The target was the bacterial protein YyaQ.

Target sequence: MNQREFLLTHAANQYGISPEYLWEKLPSYAVLRHNNVRAKWFALIANVPKIKLGLKGEGNVEIANFKCIPELVGVLRQDKNILPAYHMNKEHWITVVLDNGIPDDELCQFQLMEESYRLTER

Starting minibinder sequence: QLTLEELMRILGASSPRAAMRAVVDMYLAAGYTDDDDDPFDERGARDGDDDLAIIIAELRRRR

Predicted complex (target, then binder):
């Protein structure tokens, strides 16, 4: 199971949230948003060309965008797998490159998603 | 710029996960709410994000 599938399964099991696919021209783009009145987004999972992210190598990579406390954005971007947010506001979001090696127990994608979920719940 | 290790030391956290949780907990306890109605960075189109205009246009059409 790739990391996209782990994140989607986690969101379904823990939050009761299923992905939304809003763009026919961008079929890999999966939005996770709250079921509440505000319906805020807490994740965007996408398959994107590496060149769009400034990454070396050919082809595409899976990414996940998460909401983040601005004061933490700079700290988190010191991780090699955490980039300035693609598409999203770079002050409040981060981009995580998925399936790029063995997951680090210190900065797990599930926790990054969990904290984004908590920040956007109200 | 603080490192994650320095942040852990300042917060007295035993791990990066605990440090991040502690920071988010402090913001939520202080009444943090997400005021950002539009997550997208419209300046990204000037930075070569060619798909951003397509993304935003489709979202506005669905409103």
């Amino acid at each position: 199971m790739n990391q996209r599938e782990f994140l989607l399964t986690h969101a379904a099991n823990q939050y009761g949230i299923s992905p939304e696919y809003l763009w026919e021209k961008l079929p890999s783009y999966a939005v996770l948003r709250h079921n509440n009145v505000r319906a805020k987004w807490f994740a965007l999972i996408a398959n994107v060309p590496k060149i769009k992210l400034g990454l070396k190598g050919e082809g595409n990579v899976e990414i996940a965008n998460f909401k983040c406390i601005p004061e933490l954005v700079g700290v988190l971007r010191q991780d090699k797998n955490i980039l300035p947010a693609y598409h999203m506001n770079k002050e409040h979001w981060i981009t995580v490159v998925l399936d790029n090696g063995i997951p680090d127990d210190e900065l797990c994608q599930f926790q990054l998603m969990e904290e984004s979920y908590r920040l956007t719940e109200r | 710029q603080l490192t994650l290790e320095e942040l852990m030391r300042i917060l007295g956290a035993s791990s990066p996960r605990a440090a991040m949780r502690a920071v988010v907990d402090m913001y939520l306890a202080a009444g943090y709410t997400d005021d950002d109605d539009d997550p997208f960075d419209e300046r990204g189109a000037r930075d070569g994000d060619d798909d951003l205009a397509i993304i935003i246009a489709e979202l506005r059409r669905r409103r």

All structures and binding effects described here were computed, and none was measured.

The first variant combined T3Q and Y27L. The binder's Thr3, in a loop, only grazed target Val75 and Gln78, while Tyr27 in helix 2 rested against target Ile69 and hydrogen-bonded to Glu71. With these mutations, predicted affinity fell, and the starting design remained the reference. Gln3 still grazed Gln78, and Leu27 kept the Ile69 contact but had no hydroxyl to offer Glu71. Binder Leu2 also lost its backbone hydrogen bond to target Gln78, and binder Leu28 its contact with target Leu119. The missing hydrogen bonds were a plausible cause, though neither mutation was tested alone.

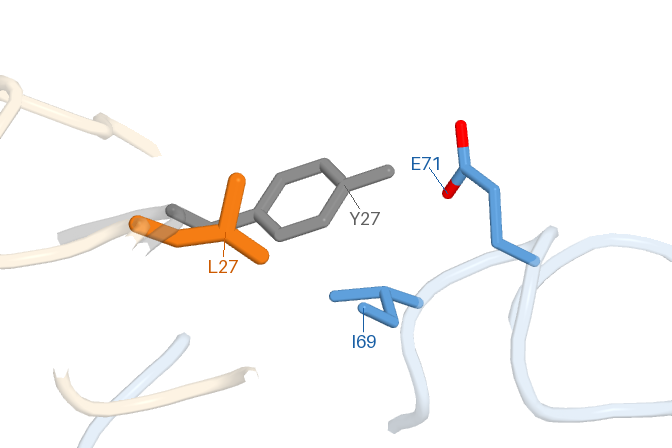
Y27L beside target Ile69 and Glu71, with the old side chain in gray, the new one in orange and target residues in blue. In every panel, a dashed line is a polar contact in that particular model; only those that persist from model to model count as bonds in the text.

P16H replaced a proline in binder helix 2 that lay against target Glu106. In terms of predicted binding, it was neither a gain nor a loss, and the reference was kept. His16 only brushed Glu106, which suggested that close contact there contributed little.

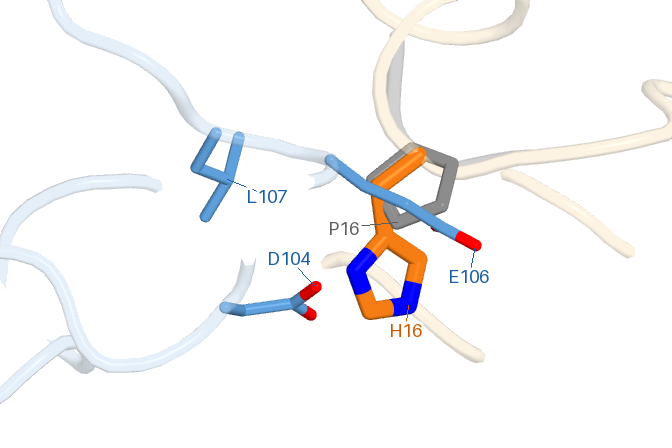
P16H with target Asp104, Glu106 and Leu107.

L52A shortened a leucine in binder helix 4 that leaned on target His87. When it was introduced, the modelled complex was about as tight as before, and the mutation was not adopted. Ala52 hardly reached His87. Binder Asp49 gave up its hydrogen bond to that histidine for one to target Tyr86 and a salt bridge with target Lys52, an exchange that may have offset the lost packing.

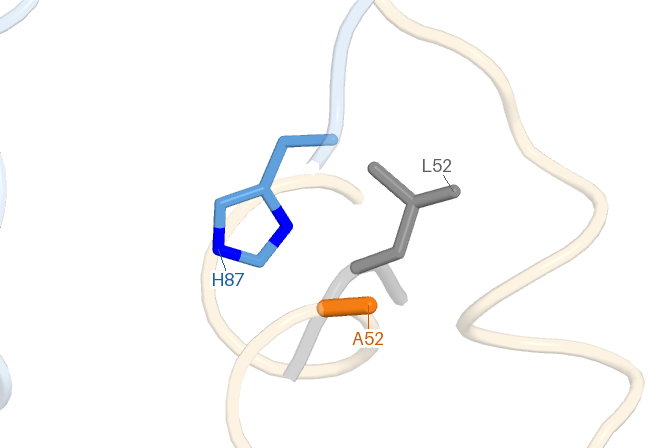
L52A with target His87.

L28K put a charge into binder helix 2, where Leu28 had sat against target Arg118 and Leu119. This was predicted to be an affinity-reducing change, so the reference stood. Lys28 hydrogen-bonded to the backbone of Arg118 and formed a salt bridge with target Glu121, but the leucine's packing was gone. Polar contacts must compete with water, and these probably did not repay the loss of nonpolar contact.

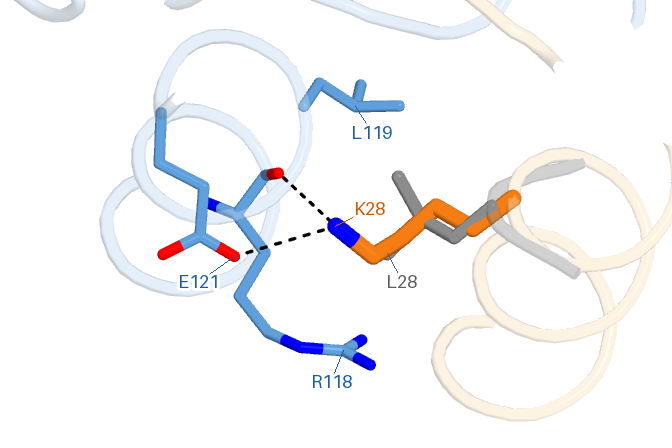
L28K with target Arg118, Leu119 and Glu121.

P16F and D49A were made together. Binder Pro16 had touched target Glu106, and Asp49, in a binder loop, had lain against target Tyr86 and hydrogen-bonded to His87. Computed binding went down, and neither mutation was kept. Phe16 reached target Leu76 and Cys108, whereas Ala49 had no lasting contact. Binder Asp47 engaged target Tyr86 and Lys90, and binder Leu28 came away from target Leu119. Losing the Asp49 interactions may have been the cost, but the bulky phenylalanine could also have been responsible.

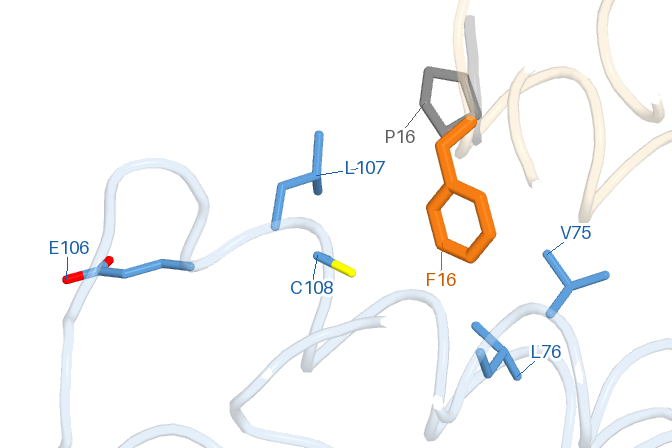
P16F with target Val75, Leu76, Glu106, Leu107 and Cys108.

M20V changed a methionine in binder helix 2 that extended among target Leu76, Gln111, Leu112 and Glu115. Once it was introduced, the predicted interaction strengthened, and this variant became the reference. Val20 instead packed against target Leu107. The contacts alone did not explain the gain, although a compact nonpolar side chain may have let the helix settle with less crowding.

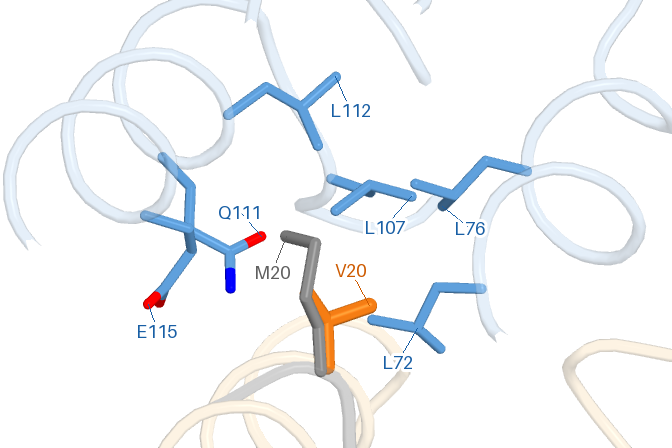
M20V with target Leu72, Leu76, Leu107, Gln111, Leu112 and Glu115.

On the M20V background, F40L altered a binder loop residue whose ring met target Trp41, His87 and Met88. With the binder modified in this way, predicted affinity held about steady, and Phe40 was retained. Leu40 kept only Trp41. The contact of binder Val20 with target Leu107 also disappeared, as did the salt bridge from binder Asp41 to target Lys90. Nonpolar contact with Trp41 may have been most of what this position needed.

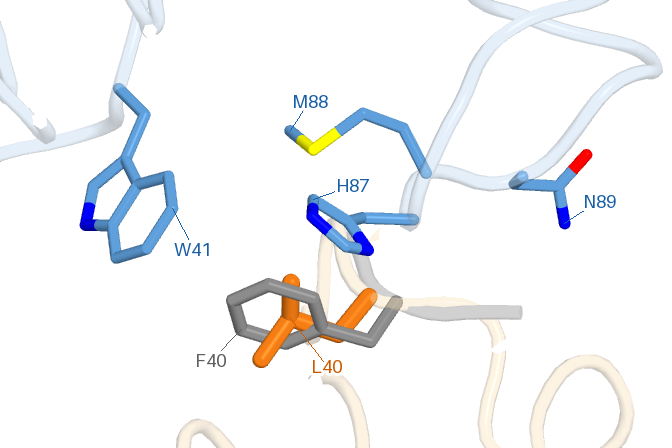
F40L with target Trp41, His87, Met88 and Asn89.

The next variant paired D41L with E58M. The binder's loop residue Asp41 had shared a backbone-to-backbone hydrogen bond with target His87, touched Met88 and formed a salt bridge with Lys90, while Glu58 in binder helix 4 lay against target Trp23. For predicted binding, the pair was a step backward from the reference and was dropped. Leu41 touched His87 and Met88 without either polar bond, and Met58 made no consistent contact. Binder Pro39 lost its backbone bond to target Asn89 and its contact with Trp93, and binder Asp49 left target Tyr86. A loosened loop seemed a likely cause, though E58M may have contributed.

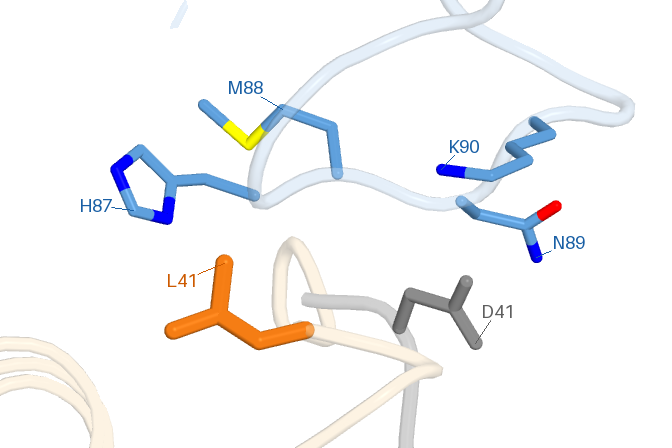
D41L with target His87, Met88, Asn89 and Lys90.

P39F replaced a binder loop proline that rested on target Trp93 and paired its backbone with that of Asn89. When the phenylalanine was introduced, the complex was predicted to be essentially no different in strength, leaving the reference unchanged. Phe39 preserved both interactions and added target Trp41 and Met88. Nearby, the backbone of binder Asp38 bonded to Asn89, and binder Asp36 traded its backbone hydrogen bond to target Lys40 for a salt bridge. The added contacts brought no evident benefit, perhaps because backbone pairing mattered more here than side-chain size.

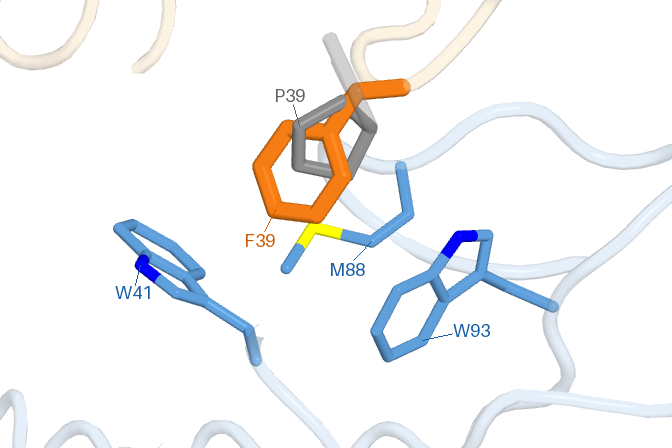
P39F with target Trp41, Met88 and Trp93.

V20T came with D49Q. Binder Val20 had contacted target Leu107, and binder Asp49 had sat against target Tyr86 and His87, hydrogen-bonding to the latter. The variant was computed to be affinity-reducing and was set aside. Thr20 touched target Leu72, and Gln49 found no stable partner. Binder Asp47 took over from Asp41 in the salt bridge with target Lys90, and binder Tyr27 lost its packing against target Glu71. Either a hydroxyl among the target's leucines or the loss of the Asp49 contacts could have accounted for the result.

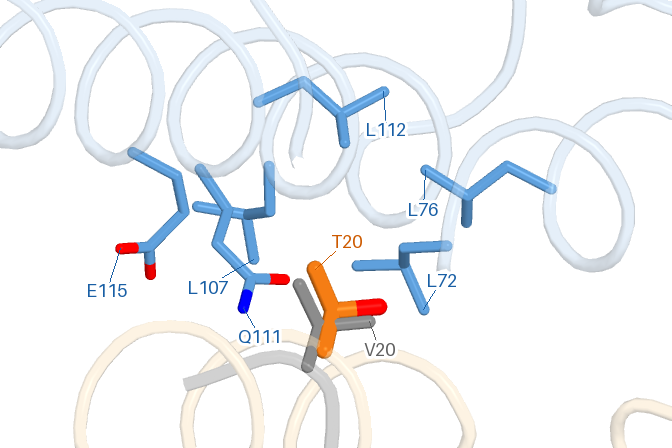
V20T with target Leu72, Leu76, Leu107, Gln111, Leu112 and Glu115.

R17N and P39T were tested jointly. Arg17 in binder helix 2 had lain against target Gln111 and bonded to it through the backbone, while binder Pro39 had engaged target Asn89 and Trp93. Predicted binding more or less stayed put, and so did the reference. Asn17 still touched Gln111 and hydrogen-bonded to the backbone of target Glu106 and Cys108. Thr39 lost Trp93 but kept the backbone pairing with Asn89, again suggesting that this bond was the important feature, although opposing effects of the mutations could not be excluded.

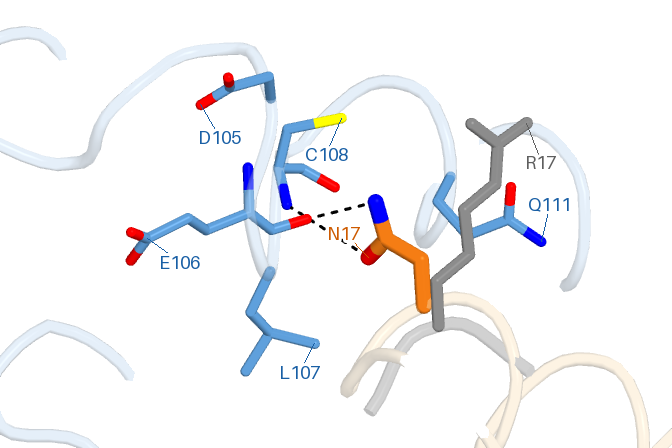
R17N with target Asp105, Glu106, Leu107, Cys108 and Gln111.

I55M changed a residue of binder helix 4 that nestled among target Trp23, Leu26, Tyr29 and His87, with a backbone hydrogen bond to Trp23. Once methionine was in place, the modelled interaction strengthened, and I55M joined M20V in the reference. Met55 had the same partners. Binder Leu59 gained contact with target Leu22, while binder Val20, Phe40 and Asp49 lost their packing against target Leu107, His87 and Tyr86, respectively. These shifts offered no clear explanation, but a flexible, unbranched side chain may have fitted the largely aromatic pocket better.

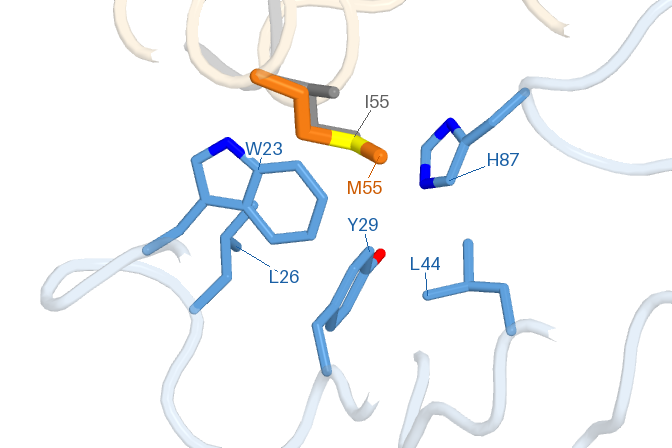
I55M with target Trp23, Leu26, Tyr29, Leu44 and His87.

R17K conserved the positive charge of binder Arg17, which touched target Gln111 and made a backbone hydrogen bond to it. With this modification, expected affinity held roughly steady, and the mutation was not carried forward. Lys17 retained those interactions, added contact with target Glu106 and Leu107, and bonded to the backbone of Asp105. Taken with the earlier asparagine variant, this suggested a position tolerant of different polar side chains.

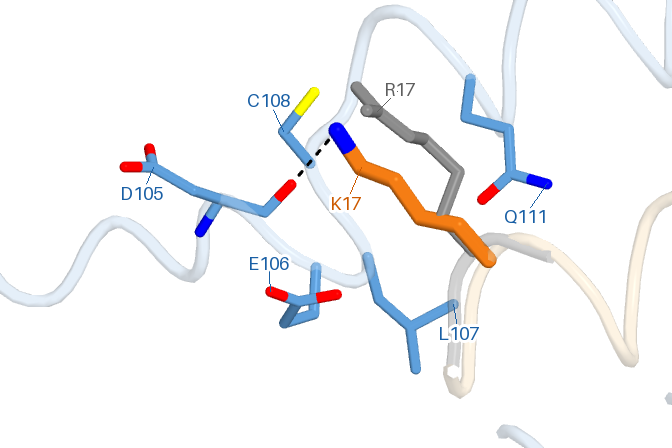
R17K with target Asp105, Glu106, Leu107, Cys108 and Gln111.

V20W placed tryptophan in binder helix 2, where the reference's Val20 only skimmed target Leu72, Leu76, Gln111 and Glu115. In terms of predicted binding, it was a large step backward, and valine stayed. Trp20 pressed against Leu76 and Gln111, but binder Arg21 lost its packing against target Glu115, and binder Tyr32 against target Ile69. The large ring probably wedged the helix away from the target, in keeping with the earlier gain when methionine gave way to valine.

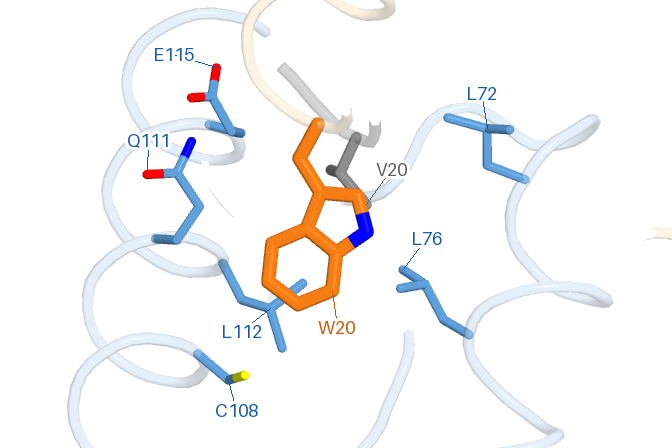
V20W with target Leu72, Leu76, Cys108, Gln111, Leu112 and Glu115.

D36E was combined with I54L. The binder's loop residue Asp36 had made a backbone hydrogen bond to target Lys40 and a salt bridge with Lys67, while Ile54 in binder helix 4 scarcely reached target Trp23 and Lys25. When both were introduced, the predicted complex was tighter, and they entered the reference. Glu36 kept the aspartate's bonds, added hydrogen bonds to target Asn89 and Trp93, and lay against His92. Leu54 settled against Lys25. The longer reach of glutamate and the different branching of leucine could each have helped, and their shares were not separated.

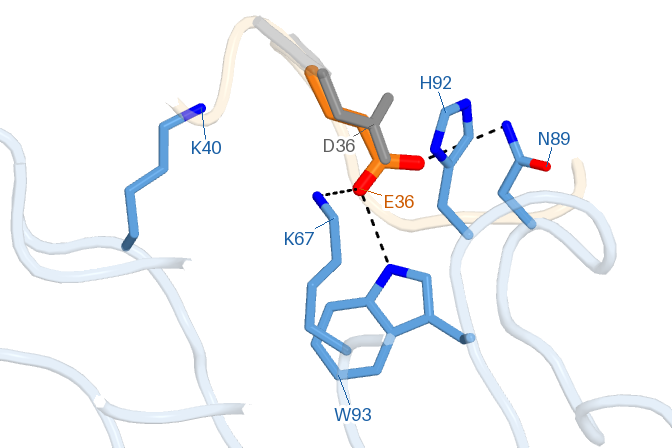
D36E with target Lys40, Lys67, Asn89, His92 and Trp93.

Another variant carried V24R and D49S. Val24 in binder helix 2 had rested on target Glu115 and Leu119, and binder Asp49 had hydrogen-bonded to target His87. The pair was predicted to be a strongly affinity-reducing change and was discarded. Arg24 touched target Ile69 and Glu115 and formed a salt bridge with the glutamate, but no longer packed against Leu119. Binder Arg21 lost its own packing and salt bridge with Glu115, and Ser49 only grazed His87. The new arginine may have displaced an existing partner while putting charge on a partly nonpolar patch, though the lost Asp49 bond could also have mattered.

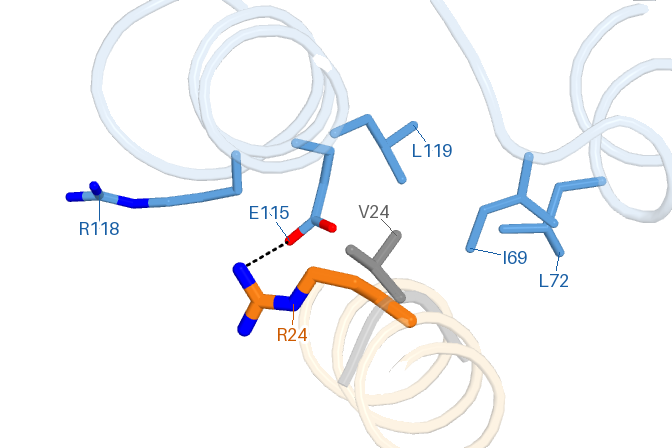
V24R with target Ile69, Leu72, Glu115, Arg118 and Leu119.

L11F changed a leucine in binder helix 1 that had no persistent contact with the target. Computed binding stayed about where it was, and the reference was kept. Phe11 likewise stayed off the target, which probably explained the lack of effect. Binder Pro16 and Arg17 lost their contacts with target Leu107 and Glu106, respectively, at no apparent cost.

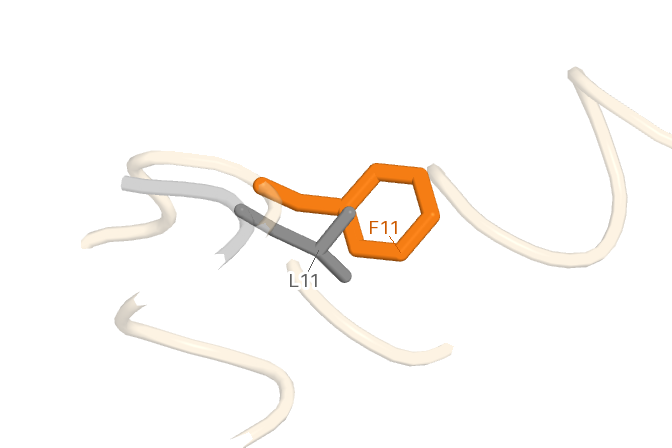
L11F, with no target residue near enough to be drawn.

The best design overall carried M20V, D36E, I54L and I55M. It was predicted to bind far better than the starting design, and its interface was modelled with confidence.

Final sequence: QLTLEELMRILGASSPRAAVRAVVDMYLAAGYTDDEDDPFDERGARDGDDDLALMIAELRRRR

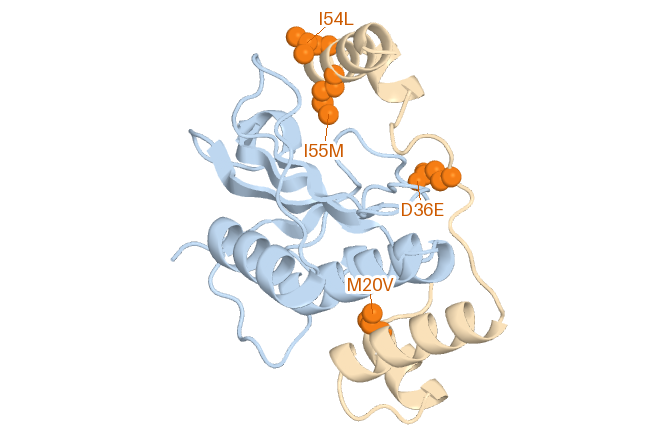
The whole final complex, with the target in pale blue, the binder in pale orange and the side chains that differ from the start as orange spheres.

The predictions favored a binder that held YyaQ through helix 2, helix 4 and the long loop between them. In helix 2, they favored a small nonpolar residue at position 20, where valine did better than methionine and far better than tryptophan. The best design also kept nonpolar Val24 and Leu28 against target Leu119 and Arg118, the hydrogen bond from Tyr27 to target Glu71, and salt bridges from Arg21 and Asp25 to target Glu115 and Arg118.

In the loop, the favored arrangement was acidic, with Asp34, Glu36 and Asp41 facing target Lys40, Lys67 and Lys90, and with the backbone at positions 39 and 41 paired with target Asn89 and His87. Binder Asp49 appeared worth keeping, since every variant that replaced it fared worse, though always alongside another mutation. In helix 4, the predictions favored methionine at position 55 in the pocket around target Trp23, and leucine at 54, at least in combination with Glu36.

Binder positions 11, 17, 39, 40 and 52 tolerated the substitutions tried without benefiting from them. The changes to avoid, by these predictions, were bulk at position 20, lysine at 28 and, less certainly, arginine at 24 or removal of the polar groups at 27, 41 and 49.